Scientist: How does a small protein grip a mostly helical surface where exposed aromatic and aliphatic side chains lie among charged ones? It has to cover the greasy parts without stranding a charge. Our target is a carboxymuconolactone decarboxylase family protein from Verrucomicrobiaceae.

The target sequence is: MNQNSTALARLDPWKAAPEVFKAALALENAVKGFGIAPKLLEIIKLRASQINGCAHCINIHFNDAVKAGESLQRLNLLPVWRETPHLYTDAERAVLRWTESLTKLPSNHVSDEDYLEISSHFDEAEVARITLAIATINAWNRFGTAFLPAIPAA

The starting design, a 67-residue minibinder, is: MQEFIDRLRFDYGVEEMVISMILALMSGLDVTDDDKQEILDLAEEYYENGEATFDLLQKIQNYLENR

The two are predicted to dock like this:
């Protein structure tokens, strides 16, 4: 936390209660073990983080994706992926729809169309695993938006 | 401990919130200087190989659990 900032400094939840971090990390590790393609998992994490406005999460997942060799164009245009469908596979677009539906729950119903679309690309176990991945990044997003960790200037 | 944190930050580019996560993993453990050196070695790999943040955290957690 930058103590010279004029913004209100909020608590560091990981320092305040390390067991909270350990529980969230256990869920993250379970998801990491599901065999979801790493590039697909990064798209899930980044898109959910953009929707939830988690600057810390956006920063981490954008940088990790760049390190993994992801296209800067795909990353830059991810918030508007519907306008550039040619940049993503059919399976990736299905997952992006699923991610958005499950992230926007207060303002969105999870439609039969979105369910049928994800089910056409992934089997039942895979859909369940992807769903937990989406829930997990959403959980992390709550900490980043509630406690506003500092983002170092590059 | 401050030297350890400074090396994570300045030598291996680990950002502050990730350092906080690393410290949370160490909390409640009897972490030796040898343990800190192993964590720094993992951070060096992370930096040199362009590894993902949670890969670093998972490696540190696994080390601490199995030492």

Colleague: Every structure and binding effect here is computed, not measured. Substitutions are always in the binder, and each design is compared with the template, the best design so far.

Scientist: Take Met17Arg+Phe54His. Met17 rests against the target's Trp14, His56 and Pro149, and Phe54 against its Leu25, Glu28 and Trp140. Is that a gain or a loss?

Colleague: A predicted loss. Arg17 gives up the target's Trp14. His54 leaves its Leu25 and Trp140, lying by Glu28 and Lys32 and hydrogen-bonding to Asn29. Both substitutions shed hydrophobic contact, so either could be responsible.

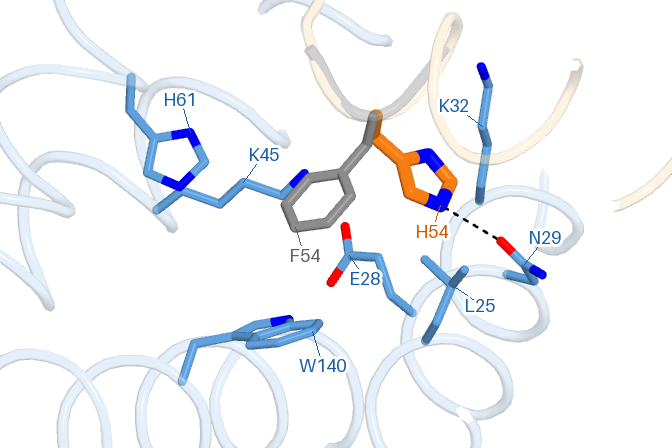
Phe54His near the target's Leu25, Asn29 and Trp140, with the old side chain gray, the new one orange and target residues blue. Throughout, dashed lines are the polar contacts of just the one model drawn; the text follows the consensus of the predictions, so the two can differ.

Scientist: Ser20 hydrogen-bonds to the target's Asp12, and Thr53 to its Asp64 through both backbone and side chain. What is the net effect of Ser20Glu+Thr53Arg?

Colleague: A net loss in modelled binding. Arg53 forms a salt bridge with the target's Asp64, but Glu20 brings negative charge close to its Asp12, and the binder's Met17 loses its contacts. Repulsion may be prying that end loose.

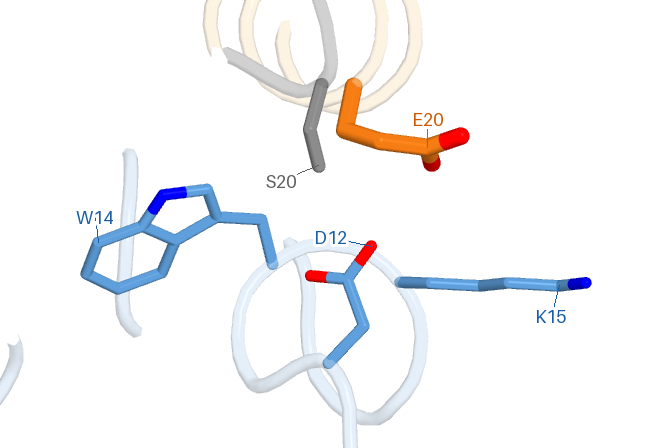
Ser20Glu beside the target's Asp12, Trp14 and Lys15.

Scientist: Ile5 has no steady target contact, while Ala52, in a loop, sits against the target's Asp64. Is Ile5Lys+Ala52Ser an upgrade or a downgrade?

Colleague: A sideways move in the predictions, so the template stays. Lys5 also makes no steady contact, and Ser52, still small, keeps its place against the target's Asp64.

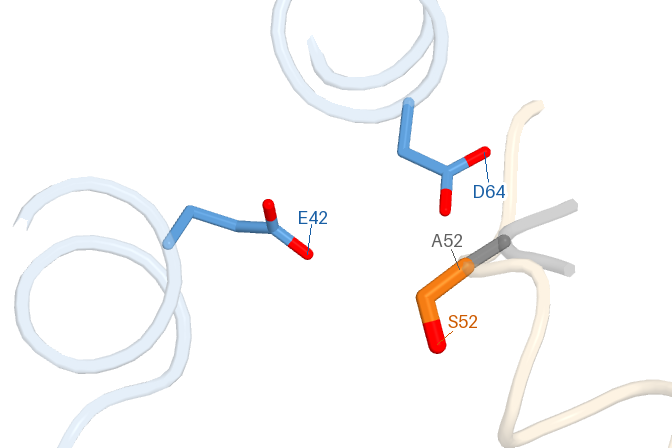
Ala52Ser with the target's Glu42 and Asp64.

Scientist: In the binder's second helix, Ala24 nestles against the target's Trp14, Pro18 and Phe21, and Leu25 meets the target's Phe21 and Leu25. How does Ala24Val+Leu25Gln compare?

Colleague: It is predicted to bind far more weakly, with no reliable placement on the target. Branched valine may crowd a tight spot, while glutamine puts a polar amide on a greasy surface.

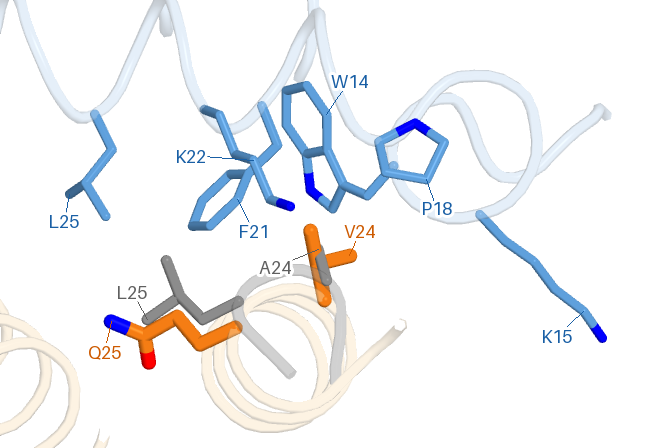
Ala24Val+Leu25Gln near the target's Trp14, Pro18, Phe21 and Leu25.

Scientist: Does Phe54Tyr+Gln61Ser improve binding? Phe54 sits by the target's Leu25 and Trp140, and Gln61 touches its Leu25 and hydrogen-bonds to its Asn29.

Colleague: No, predicted binding drops. Tyr54 keeps the target's Leu25 and Trp140 but loses Glu28, and Ser61 only grazes that leucine. Serine is probably too short to replace glutamine's hydrogen bond, though tyrosine's hydroxyl may also cost something.

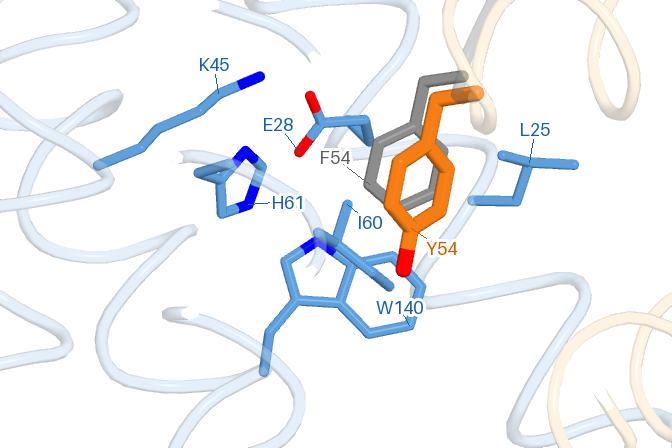
Phe54Tyr among the target's Leu25, Glu28, His61 and Trp140.

Scientist: Met21 lies against the target's Trp14 and Phe21, and Ala52 against its Asp64. Would Met21Arg+Ala52Asn mature affinity?

Colleague: No, it sharply erodes predicted affinity, and the complex becomes uncertain. Burying a charge where methionine covered aromatic rings is a plausible cause, but Asn52 may contribute.

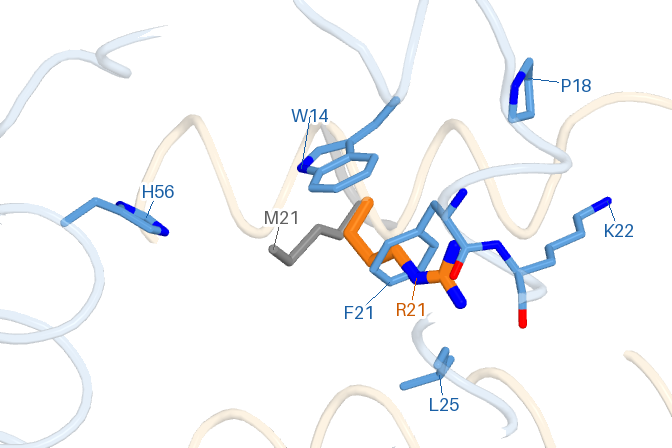
Met21Arg, overlaid on the template's pose, near the target's Trp14 and Phe21.

Scientist: Is Thr53Lys+Phe54Ile a gain or a loss? These neighbors hold the target's Asp64 and its Leu25, Glu28 and Trp140, respectively.

Colleague: Seemingly a loss, as modelled. Lys53 only brushes the target's Ile60 and Asp64, and Ile54 retains just Glu28. An opposite charge apparently cannot stand in for threonine's hydrogen bonds, and isoleucine may lack the ring's reach.

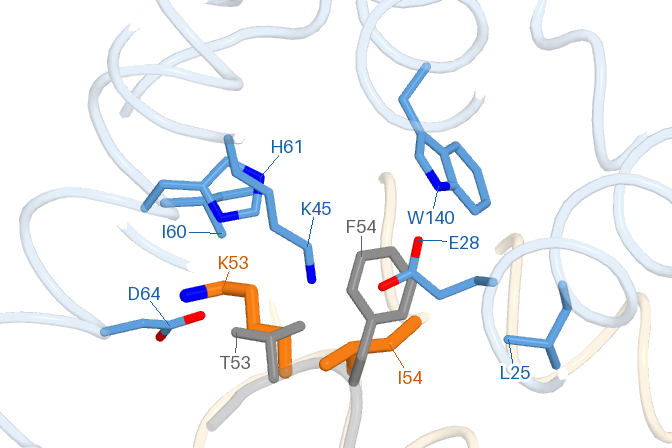
Thr53Lys+Phe54Ile with the target's Leu25, Glu28, Asp64 and Trp140.

Scientist: Met21 and Ala24 share the target's Trp14 and Phe21. What is the net effect of Met21Val+Ala24Asn?

Colleague: A large predicted loss, leaving no dependable binding mode. Valine may fall short of the rings, and asparagine adds bulk and polarity where a methyl group fitted.

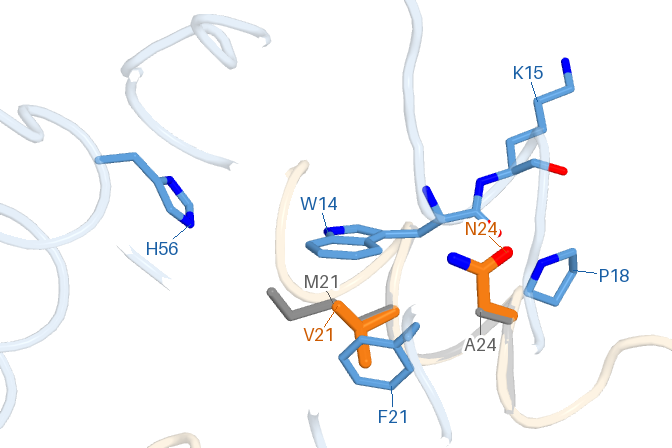
Met21Val+Ala24Asn, overlaid on the template's pose, by the target's Trp14, Pro18 and Phe21.

Scientist: The binder's Leu25 covers the target's Phe21 and Leu25. Its Ser27 touches the target's Pro18, with a backbone hydrogen bond to Lys22. Is Leu25Trp+Ser27Val an upgrade?

Colleague: A steep downgrade in the predictions, with no trustworthy arrangement of the chains. Both substitutions are more hydrophobic or bulkier, so the trouble may be fit: tryptophan could be too large, or valine could strain the loop.

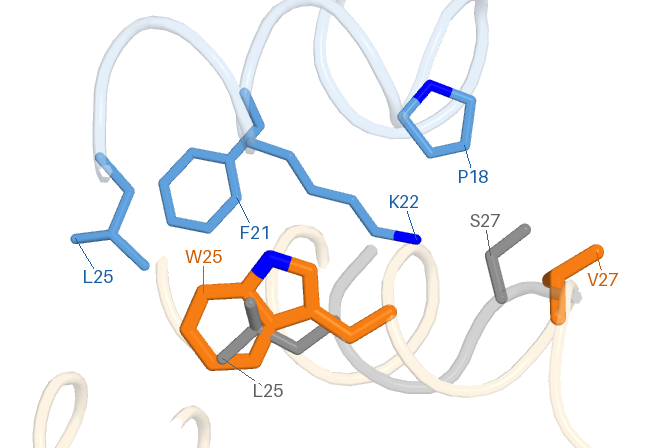
Leu25Trp+Ser27Val, overlaid on the template's pose, near the target's Pro18, Phe21, Lys22 and Leu25.

Scientist: Describe how Ala24Tyr+Phe54Val binds. It alters the alanine by the target's Pro18 and the ring by its Trp140.

Colleague: Far more weakly, by prediction, and its position is unresolved. Tyrosine probably overfills the alanine's space while valine underfills the phenylalanine's, though their effects cannot be separated.

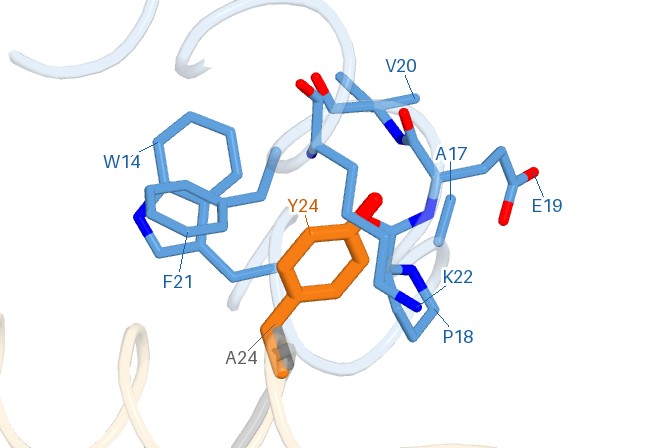
Ala24Tyr, overlaid on the template's pose, against the target's Trp14, Pro18 and Phe21.

Scientist: Does Met17Gly+Leu57Val bind better? Met17 contacts the target's Trp14, His56 and Pro149, while Leu57 just skims its Phe21.

Colleague: No, computed binding is far worse, and no convincing complex emerges. Both substitutions remove hydrophobic bulk, and glycine and valine favor helices less than the residues they replace. This pair cannot tell us which matters.

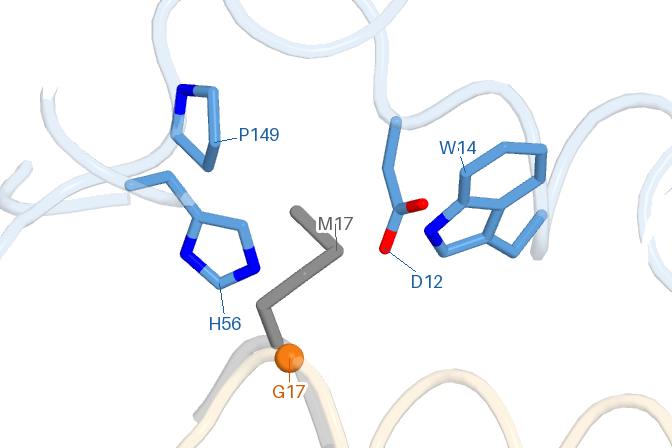
Met17Gly, overlaid on the template's pose, near the target's Trp14, His56 and Pro149.

Scientist: Would Glu16Pro+Met17Gly mature affinity? Glu16, at the start of the second helix, has no steady partner, and Met17 has those same target contacts.

Colleague: Yes, predicted affinity rises, and this becomes the template. Pro16 settles against the target's Pro152, while Gly17 only grazes its Trp14 and His56. A few contacts elsewhere lapse, including the binder's Ser27 bond to the target's Lys22. Proline suits the start of a helix and may steady it while adding packing. Met17 is therefore dispensable here: either Leu57Val drove the previous loss, or Pro16 compensates for the glycine.

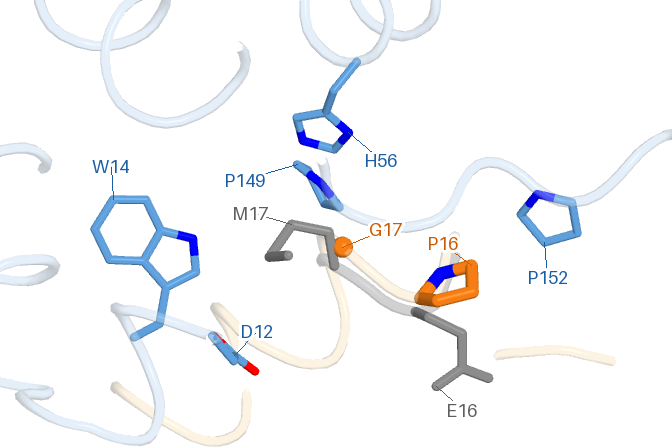
Glu16Pro+Met17Gly with the target's Trp14, His56, Pro149 and Pro152.

Scientist: Asp11 has no steady target contact, and Ser27 still touches the target's Pro18. Is Asp11Glu+Ser27Ala a gain or a loss?

Colleague: Seemingly a wash in the predictions, so neither is kept. Glu11 finds no lasting partner, and Ala27 also rests on the target's Pro18, suggesting that serine's hydroxyl is unnecessary.

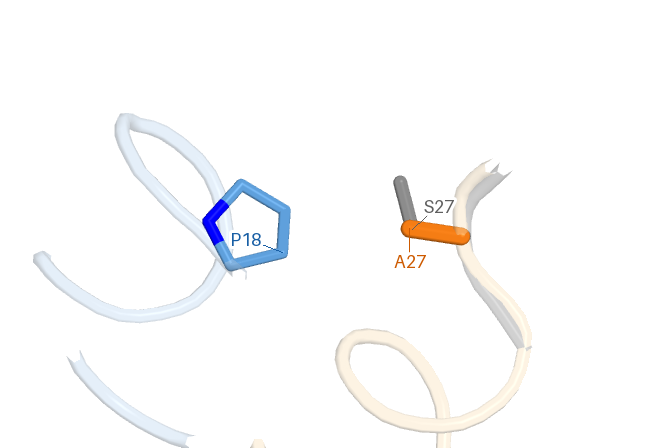
Ser27Ala beside the target's Pro18.

Scientist: In the loop before the fourth helix, Glu51's backbone hydrogen-bonds to the target's Lys67, and Ala52 touches its Asp64. What is the net effect of Glu51Leu+Ala52Gly?

Colleague: A net gain in predicted binding, and both enter the template. Leu51 and Gly52 only brush those partners, while the binder's Tyr46 now meets the target's Lys67 through a backbone hydrogen bond instead of a side-chain one. The contacts don't explain the gain, though glycine may let the loop relax.

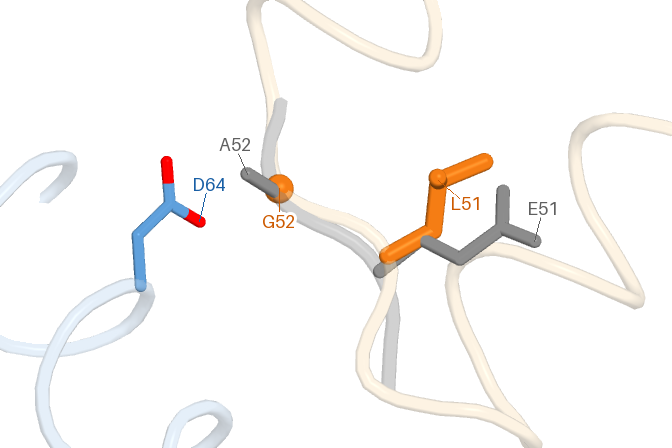
Glu51Leu+Ala52Gly near the target's Asp64.

Scientist: Gly52 skims the target's Asp64, and Gln58 lies by its Asn29. Is Gly52Asn+Gln58Arg an upgrade or a downgrade?

Colleague: A severe predicted downgrade, with no reliable docking. Arg58 could be repelled by the target's nearby Lys32, or asparagine may disturb the loop. Both designs with Asn52 fare badly, but each carries another suspect.

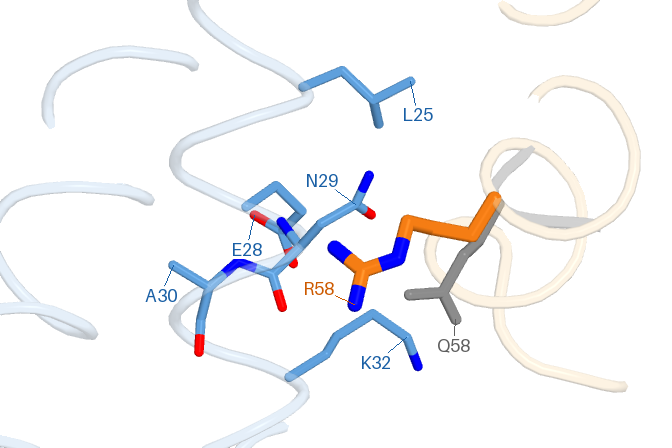
Gln58Arg, overlaid on the template's pose, near the target's Glu28, Asn29 and Lys32.

Scientist: Ser20 hydrogen-bonds to the target's Asp12, and Gln61 to its Asn29. How does Ser20Gln+Gln61Arg compare?

Colleague: It is expected to bind much more weakly, and its placement is in doubt. Both new side chains can donate hydrogen bonds, but they are longer and may overshoot their partners.

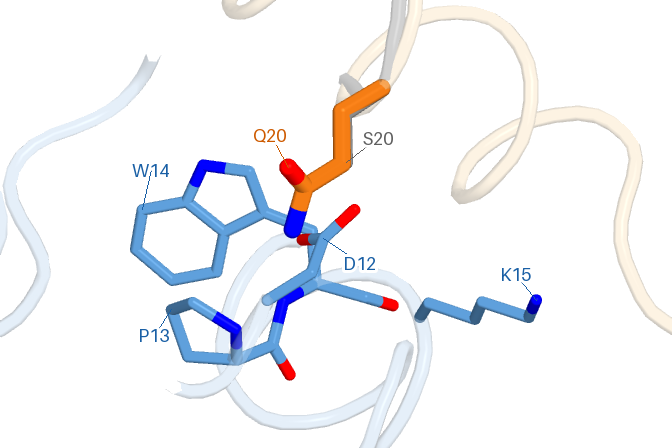
Ser20Gln, overlaid on the template's pose, beside the target's Asp12 and Trp14.

Scientist: Does Leu25Phe+Phe54Ile help? The binder's Leu25 now touches the target's Phe21, and Phe54 its Leu25, Glu28, His61 and Trp140.

Colleague: No, predicted binding falls steeply. Phe25 reaches the target's Phe21 and Leu25, but Ile54 again keeps only Glu28. Losing the ring at 54 is the likelier cause, although Phe25 is never seen alone.

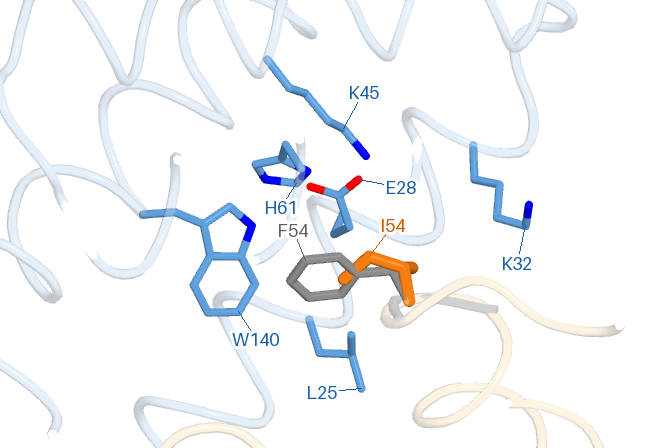
Phe54Ile among the target's Leu25, Glu28, His61 and Trp140.

Scientist: Which design is best overall?

Colleague: The one carrying Glu16Pro+Met17Gly+Glu51Leu+Ala52Gly, which is predicted to bind far better than the start, with a confidently modelled interface.

Its sequence is: MQEFIDRLRFDYGVEPGVISMILALMSGLDVTDDDKQEILDLAEEYYENGLGTFDLLQKIQNYLENR

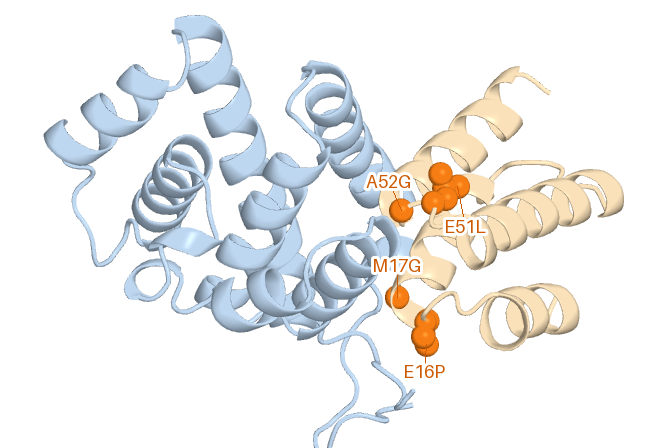
The final complex, with the target pale blue, the binder pale orange and side chains that differ from the start as orange spheres.

Scientist: So what does this target want from a binder?

Colleague: The predictions favor close-fitting hydrophobic side chains on two patches. Over the target's Trp14, Pro18 and Phe21, that means flexible Met21, tiny Ala24 and medium-sized Leu25, with Leu57 alongside. Against its Leu25, His61 and Trp140, it means Phe54, since every design replacing that ring ranks lower.

Around these, they favor polar groups of matching length: the binder's Ser20 for the target's Asp12, Thr53 for Asp64, Gln61 for Asn29, and Asp55 for a salt bridge with Lys32. The gains come at the edges, from Pro16 with Gly17 and Leu51 with Gly52, and small residues suffice at binder positions 27 and 52.

Because the substitutions come in pairs, individual blame remains an inference. Still, the predictions argue against extra bulk at binder position 24, charged or polar groups on the aromatic patch, an acid facing the target's Asp12, and long basic side chains in place of well-placed hydrogen bonds.